# Substitutions in a minibinder for a Bacteroidaceae BRCT domain-containing protein

The target is a BRCT domain-containing protein from Bacteroidaceae.

Target sequence: MRILGGKGIVITGNFSIEREEIKTFLMKIGGQIKSGITGKVDFVFAGEDCGWSKIQKINDLNQSKKANIRILNEADLNYLIKKYGI

Starting binder sequence: SNYAKPSPALAELLAEEEKIEAQAEKFLNEGDYEGAEKYLIENAGGPAQAYEYLIEKMLEKMRKNGFDPKLFKEYQKAAKKLAKVQKEEAKLAQ

Structure prediction before any mutation:
């Protein structure tokens, strides 16, 4: 089974991997790339310099029970690439 | 970048995936194909992924144990349902 099957994904901040490669990989493992942080998002991949306002929006949506968003970092992305890449 | 271990959120996702596959395999080993189907539709991230997984496992069992007419019939049912789901999803993407 695809580990991110049916999961809404947002990618934000700076990563050492090219953004289109990140998108291609996450879609390959089932992720649905979203353009904004909403209640349809399950995971945010937050790289370097991810803005405070985005973190606060995630917290506000979760606290109001409008979302259940988990934040993942580049180390988590690299873990997924190692485990499910190719 | 260095990746030492998964975050708690990623670890939870990985554990959930493993649990889903273990429960589905239990249904399949018992020959409860309807139970496996219902469980996977609820838990596998969508009906297309559910039927793709079922088909893969049914084919794997026949590769290991040889042709089984009952299992082949169940495979044909899953293949028809996957085709329907894919057709419906293509319409929604228009």

Every structure and every judgment of binding here comes from computation, not from experiment.

1. The starting binder receives E17D, I20F and E52S. In helix 1, E17 lies against target M1 and I3, and I20 against M1; in helix 3, E52 forms a salt bridge with target R2. The design ranks lower and is set aside. F20 still meets M1, but D17 reaches only I3, S52 hardly reaches R2, and neighboring contacts loosen. A weaker hold on the target's N-terminus is the likely cost.

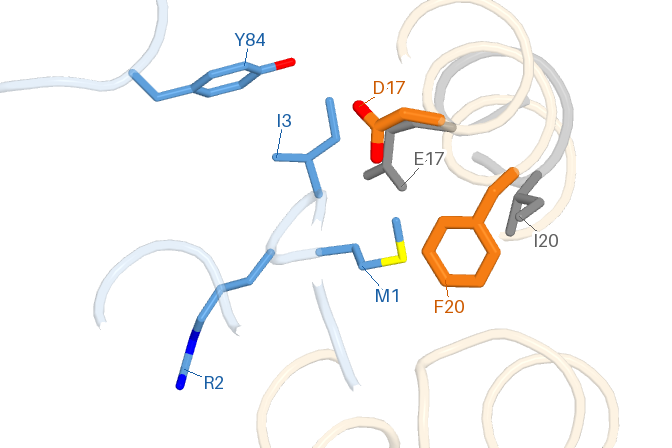
E17D and I20F near target M1, R2, I3 and Y84, with old side chains gray, new ones orange and target residues blue. Each close-up shows one of several predicted models, with close polar atoms joined by dashes; some don't hold up in repeat predictions, and the text doesn't count them.

2. A9D, L10Q and L14Y alter helix 1, where A9 touches target R70, L10 touches D76, Y79 and L80, and L14 touches I3, Y79, K83 and Y84. The design comes out far behind the start in the prediction. No reliable binding arrangement emerges. Polar or bulky groups may disrupt this largely hydrophobic patch.

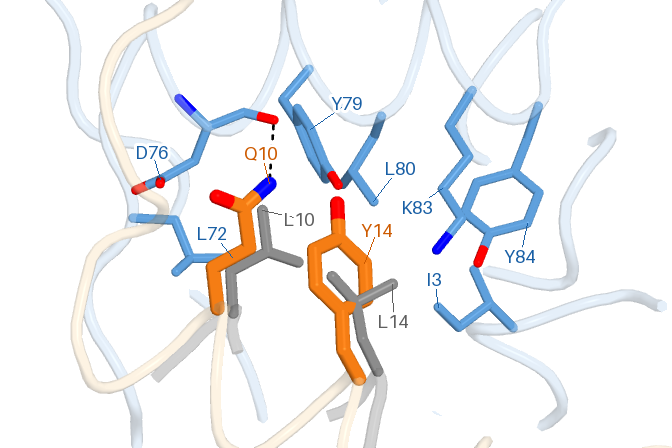
L14Y and L10Q with target I3, L72, D76, Y79, L80, K83 and Y84.

3. Next come N2D and E21Q. Binder N2 has no lasting target contact, while E21 rests on target M1 and hydrogen-bonds to its backbone. This design ranks below the start. Q21 keeps the packing but loses the hydrogen bond, suggesting that a carboxylate suits the site better, although D2, which makes no steady contact, could contribute.

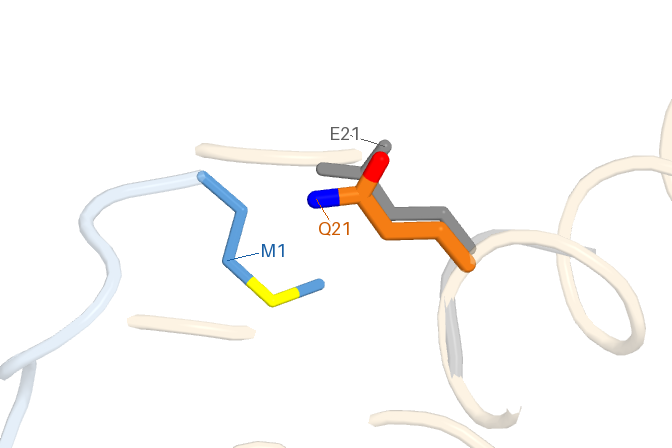
E21Q beside target M1.

4. A9G removes the methyl group that meets target R70. The design is expected to be a much weaker binder than the start. The complex can no longer be modelled with confidence. Glycine both gives up packing and favors helices less, so it may unsettle the beginning of helix 1.

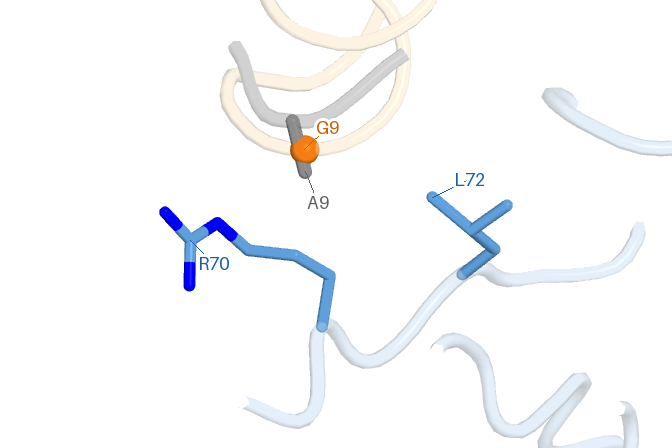
A9G with target R70 and L72.

5. E17H replaces the glutamate lying against target M1 and I3. The design ranks higher and becomes the best design so far. H17 keeps both contacts and adds a hydrogen bond to the M1 backbone. Its ring probably suits a spot that offers nonpolar side chains beside a polar backbone.

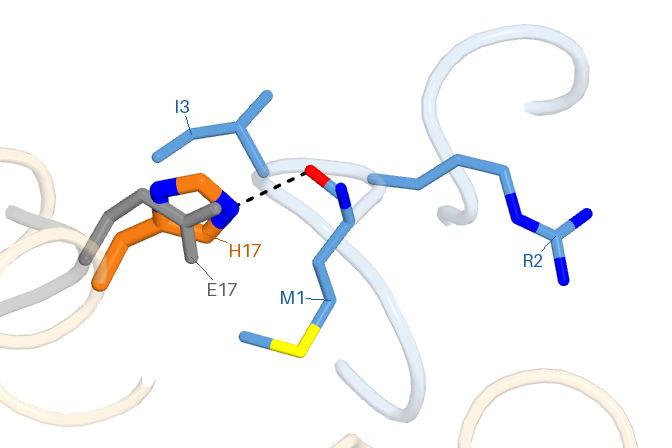
E17H with target M1, R2 and I3.

6. L13M, I20E and Q49A are added to the H17 design. L13 touches target I3 and F43, I20 touches M1, and Q49 contacts M1 and R2, hydrogen-bonding to the latter's backbone and side chain. The result comes out behind in the prediction. M13 shifts to target L4, F43 and L80, and A49 disengages. New salt bridges, from E20 to target K7 and binder E16 to target R70, apparently cannot offset the losses.

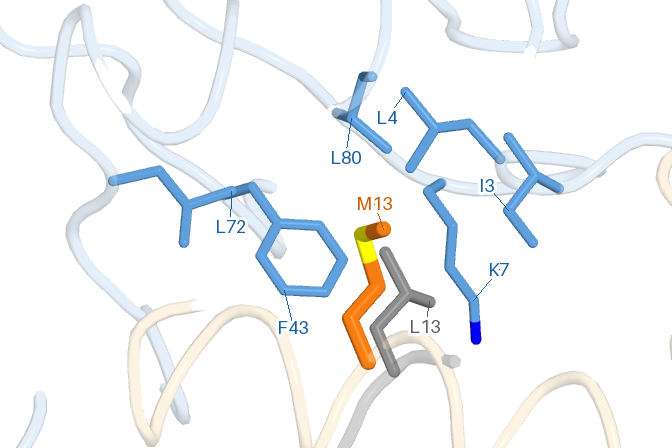
L13M with target I3, L4, K7, F43, L72 and L80.

7. Q49N shortens the helix 3 amide that contacts target M1 and R2. The design ranks about level with the H17 design, which stays in place. N49 gives up M1 and the bond to the R2 side chain, but still touches R2 and bonds to its backbone. Those remaining contacts seem sufficient.

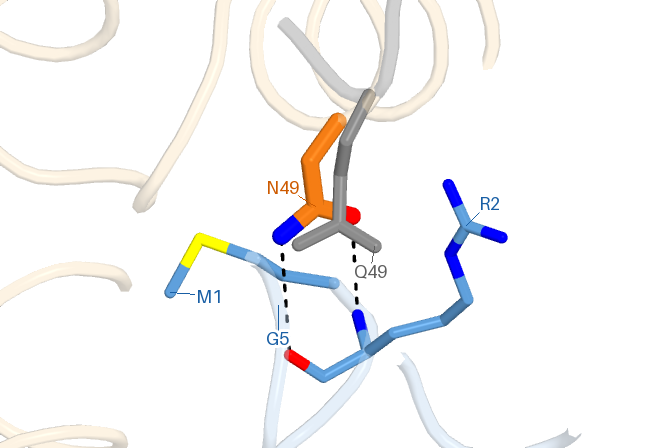
Q49N with target M1, R2 and G5.

8. Q49N returns with Y53F and V85A. Q49 contacts target M1 and R2, Y53 lies against M1, and V85, in helix 4, has no persistent target contact. This design comes out ahead in the prediction, and all three substitutions carry forward. N49 behaves as before, F53 stays on M1, binder A44 joins it there, and L14 loses target Y84. Since Q49N alone is neutral, the gain probably involves Y53F or V85A; a more hydrophobic setting for M1 is one possibility.

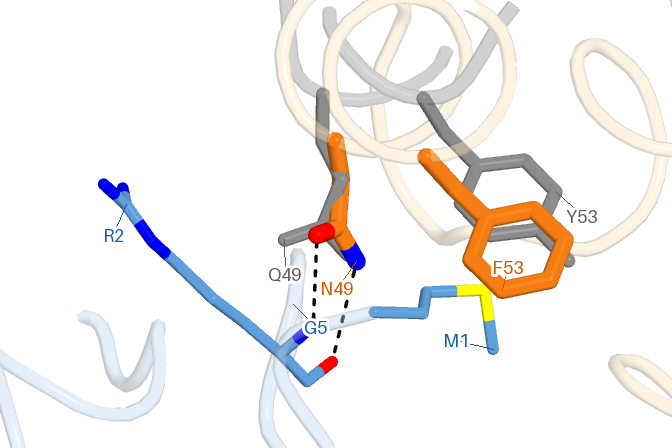
Q49N and Y53F with target M1, R2 and G5.

9. L14Y and A44I enlarge two side chains: L14, now against target I3, Y79 and K83, and loop residue A44, against M1. The design ranks far below design 8. Its placement on the target is uncertain. Both designs containing Y14 share this result, hinting at crowding, but neither tests it alone.

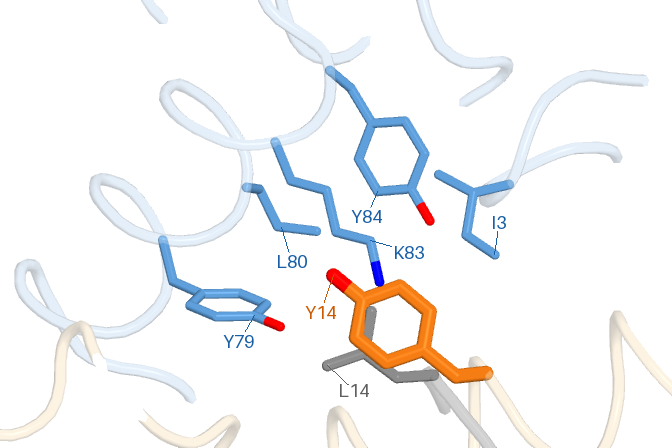
L14Y with target I3, Y79, L80, K83 and Y84.

10. S1F, P6G and N49V change a serine that grazes target K82, a loop proline resting on Y79, and the asparagine bonded to the R2 backbone. A much weaker binder than design 8 is expected. F1 and G6 make no steady contact, and V49 moves to target M1 and G5. Valine's side chain cannot hydrogen-bond and glycine may loosen the loop, either of which could explain the drop.

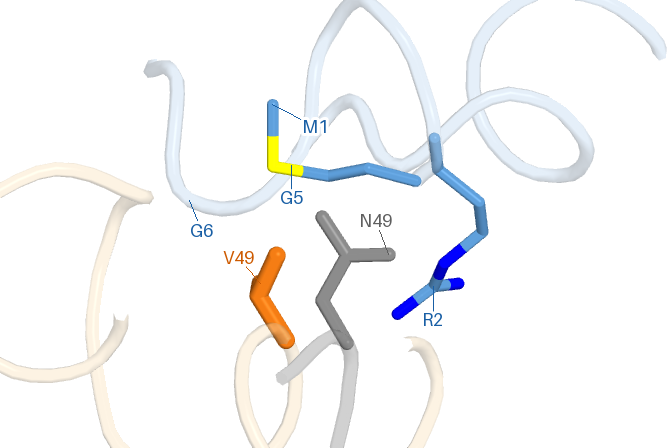
N49V with target M1, R2, G5 and G6.

11. L40D puts a charge in helix 2, where the leucine now only brushes target M1. The design ranks lower than design 8. D40 actually makes closer contact with M1, so lost contact is not the explanation. Aspartate may be a poor neighbor for methionine, or may destabilize the helix.

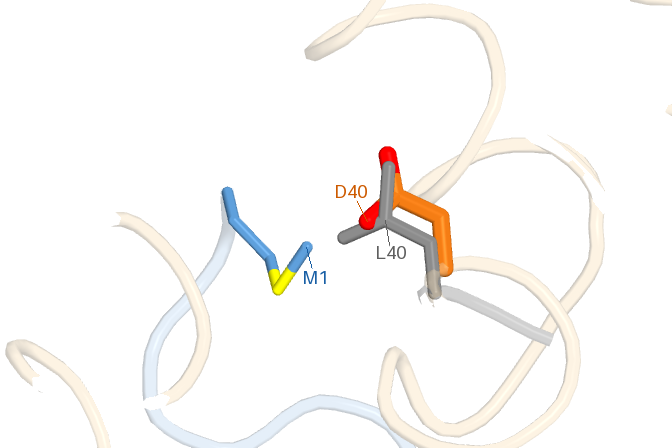
L40D beside target M1.

12. L40E, E52D and F53Y are combined. L40 grazes target M1, E52 pairs with R2, and F53 lies against M1. The design falls far behind design 8 in the prediction. E40 hydrogen-bonds to the M1 backbone, and D52 and Y53 preserve their predecessors' contacts, but binder E21 loses M1 and L14 trades target I3 for Y84. E40 may be displacing E21.

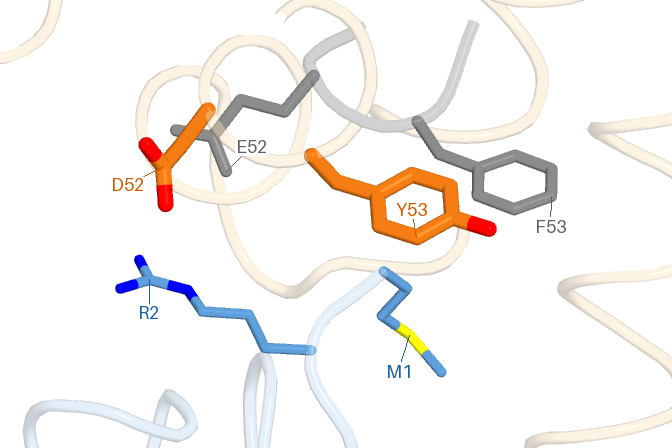
F53Y and E52D with target M1 and R2.

13. L13I and E21R replace the leucine on target I3 and F43 and the glutamate bonded to the M1 backbone. The design ranks below design 8. I13 exchanges I3 for target L72, binder A9 loses R70, and R21 touches M1 without the hydrogen bond. Branching may shift the helix, and arginine may be unwelcome near the positively charged N-terminus.

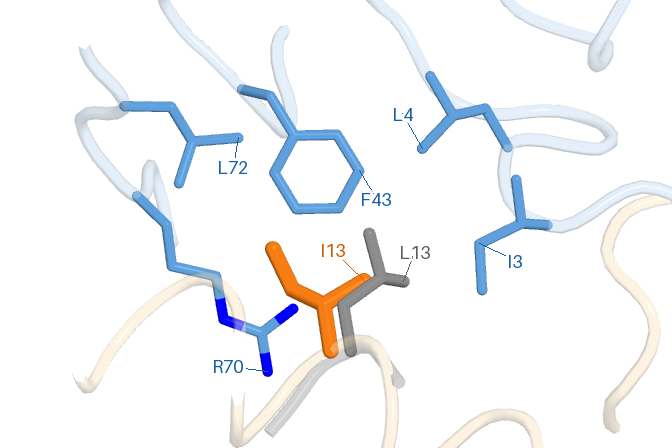
L13I with target I3, L4, F43, R70 and L72.

14. L14V and F72D alter the leucine against target I3, Y79 and K83 and a helix 4 phenylalanine with no stable target contact. The design is expected to be a stronger binder and replaces design 8 as the best design so far. V14 touches only K83, which gains a salt bridge from binder E18, while D72 remains uninvolved. The smaller valine may make room for that pairing, though the two substitutions are not tested separately.

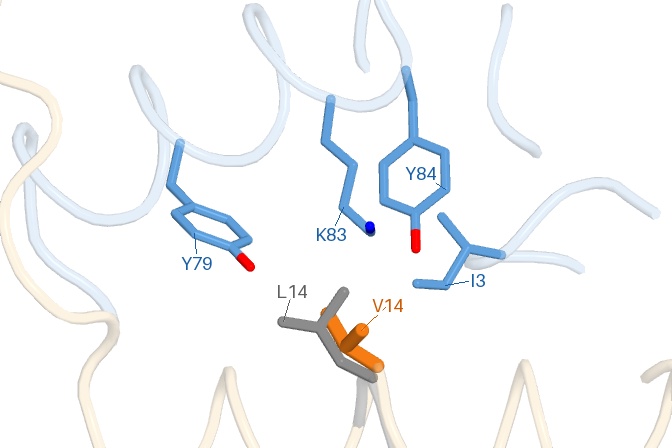
L14V with target I3, Y79, K83 and Y84.

15. P6Q replaces the loop proline resting on target Y79. The design ranks about the same as design 14 and is not kept. Q6 also lies against Y79, although binder V14 loses K83. The proline ring itself appears dispensable.

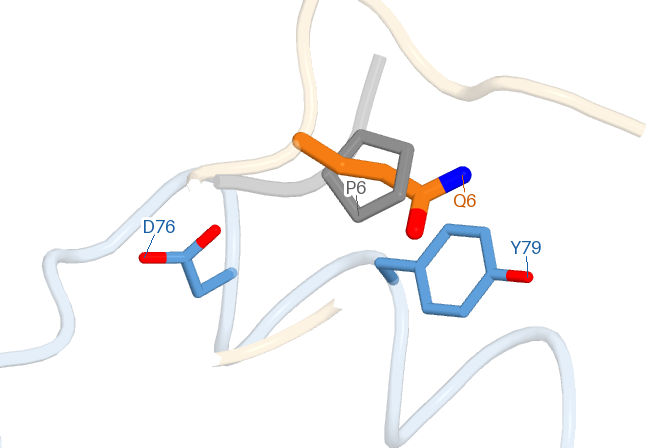
P6Q with target D76 and Y79.

16. N49E makes an acid of the amide bonded to the backbone of target R2. The design comes out far behind design 14 in the prediction. E49 keeps that bond, reaches M1 and forms a salt bridge with R2. However, binder E52 loses its own bridge to R2, A44 leaves M1, and G45 loses its backbone hydrogen bond to target G6. The new acid seems to compete with E52 and displace the neighboring loop.

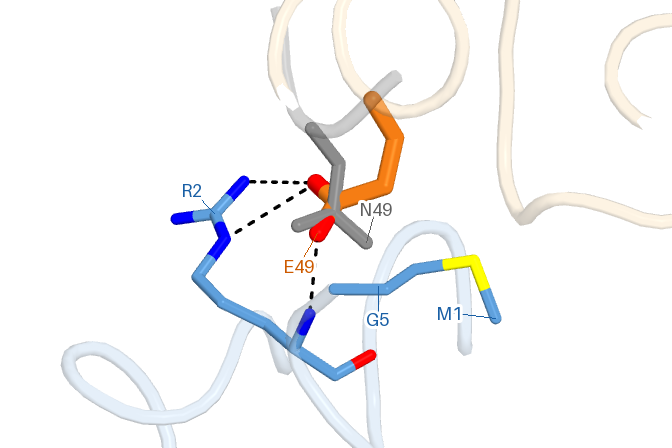
N49E with target M1, R2 and G5.

17. L13A, E21D and N49D affect residues that hold target I3 and F43, M1, and R2, respectively. The design ranks far lower than design 14. A13 scarcely reaches its partners, D21 disengages, and D49 swaps the backbone bond for a salt bridge with R2. Binder H17 also loses its hydrogen bond to M1. The shorter side chains at 13 and 21 plausibly leave helix 1 poorly anchored.

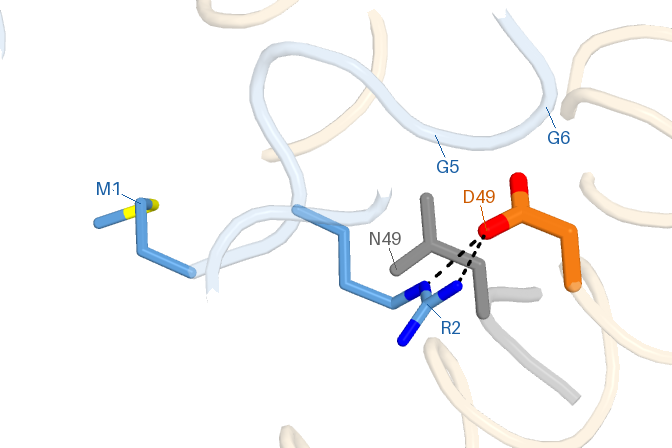
N49D with target M1, R2, G5 and G6.

Design 14 is the best overall, carrying L14V, E17H, Q49N, Y53F, F72D and V85A. It ranks far above the start, and its interface is predicted with confidence.

Final binder sequence: SNYAKPSPALAELVAEHEKIEAQAEKFLNEGDYEGAEKYLIENAGGPANAYEFLIEKMLEKMRKNGFDPKLDKEYQKAAKKLAKAQKEEAKLAQ

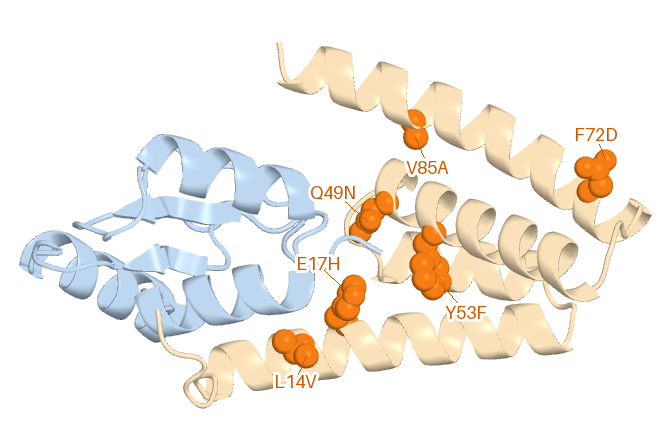
The final complex, with the target pale blue, the binder pale orange and side chains that differ from the start as orange spheres.

The predictions favor a binder that encloses the target's N-terminus. Around target M1, they favor nonpolar packing from binder I20, A44 and F53, with H17 and E21 hydrogen-bonding to its backbone; histidine at 17 is the clearest single gain. At target R2, they favor a neutral amide at binder position 49 and a salt bridge from E52, while the neighboring G45 backbone bonds to target G6.

Along helix 1, the favored pattern is alanine at 9 against target R70, leucine at 10 against D76, Y79 and L80, and leucine at 13 against I3 and F43. Valine suffices at 14. Binder E12 and E18 pair with target R70 and K83, S7 hydrogen-bonds to D76, and position 6 accepts proline or glutamine against Y79.

The predictions argue against glycine at 9 and acids at 40 or 49. With less certainty, because these come only in combinations, they also disfavor tyrosine at 14 and replacing L13 or E21. A new salt bridge is not expected to help when it displaces contacts already in place.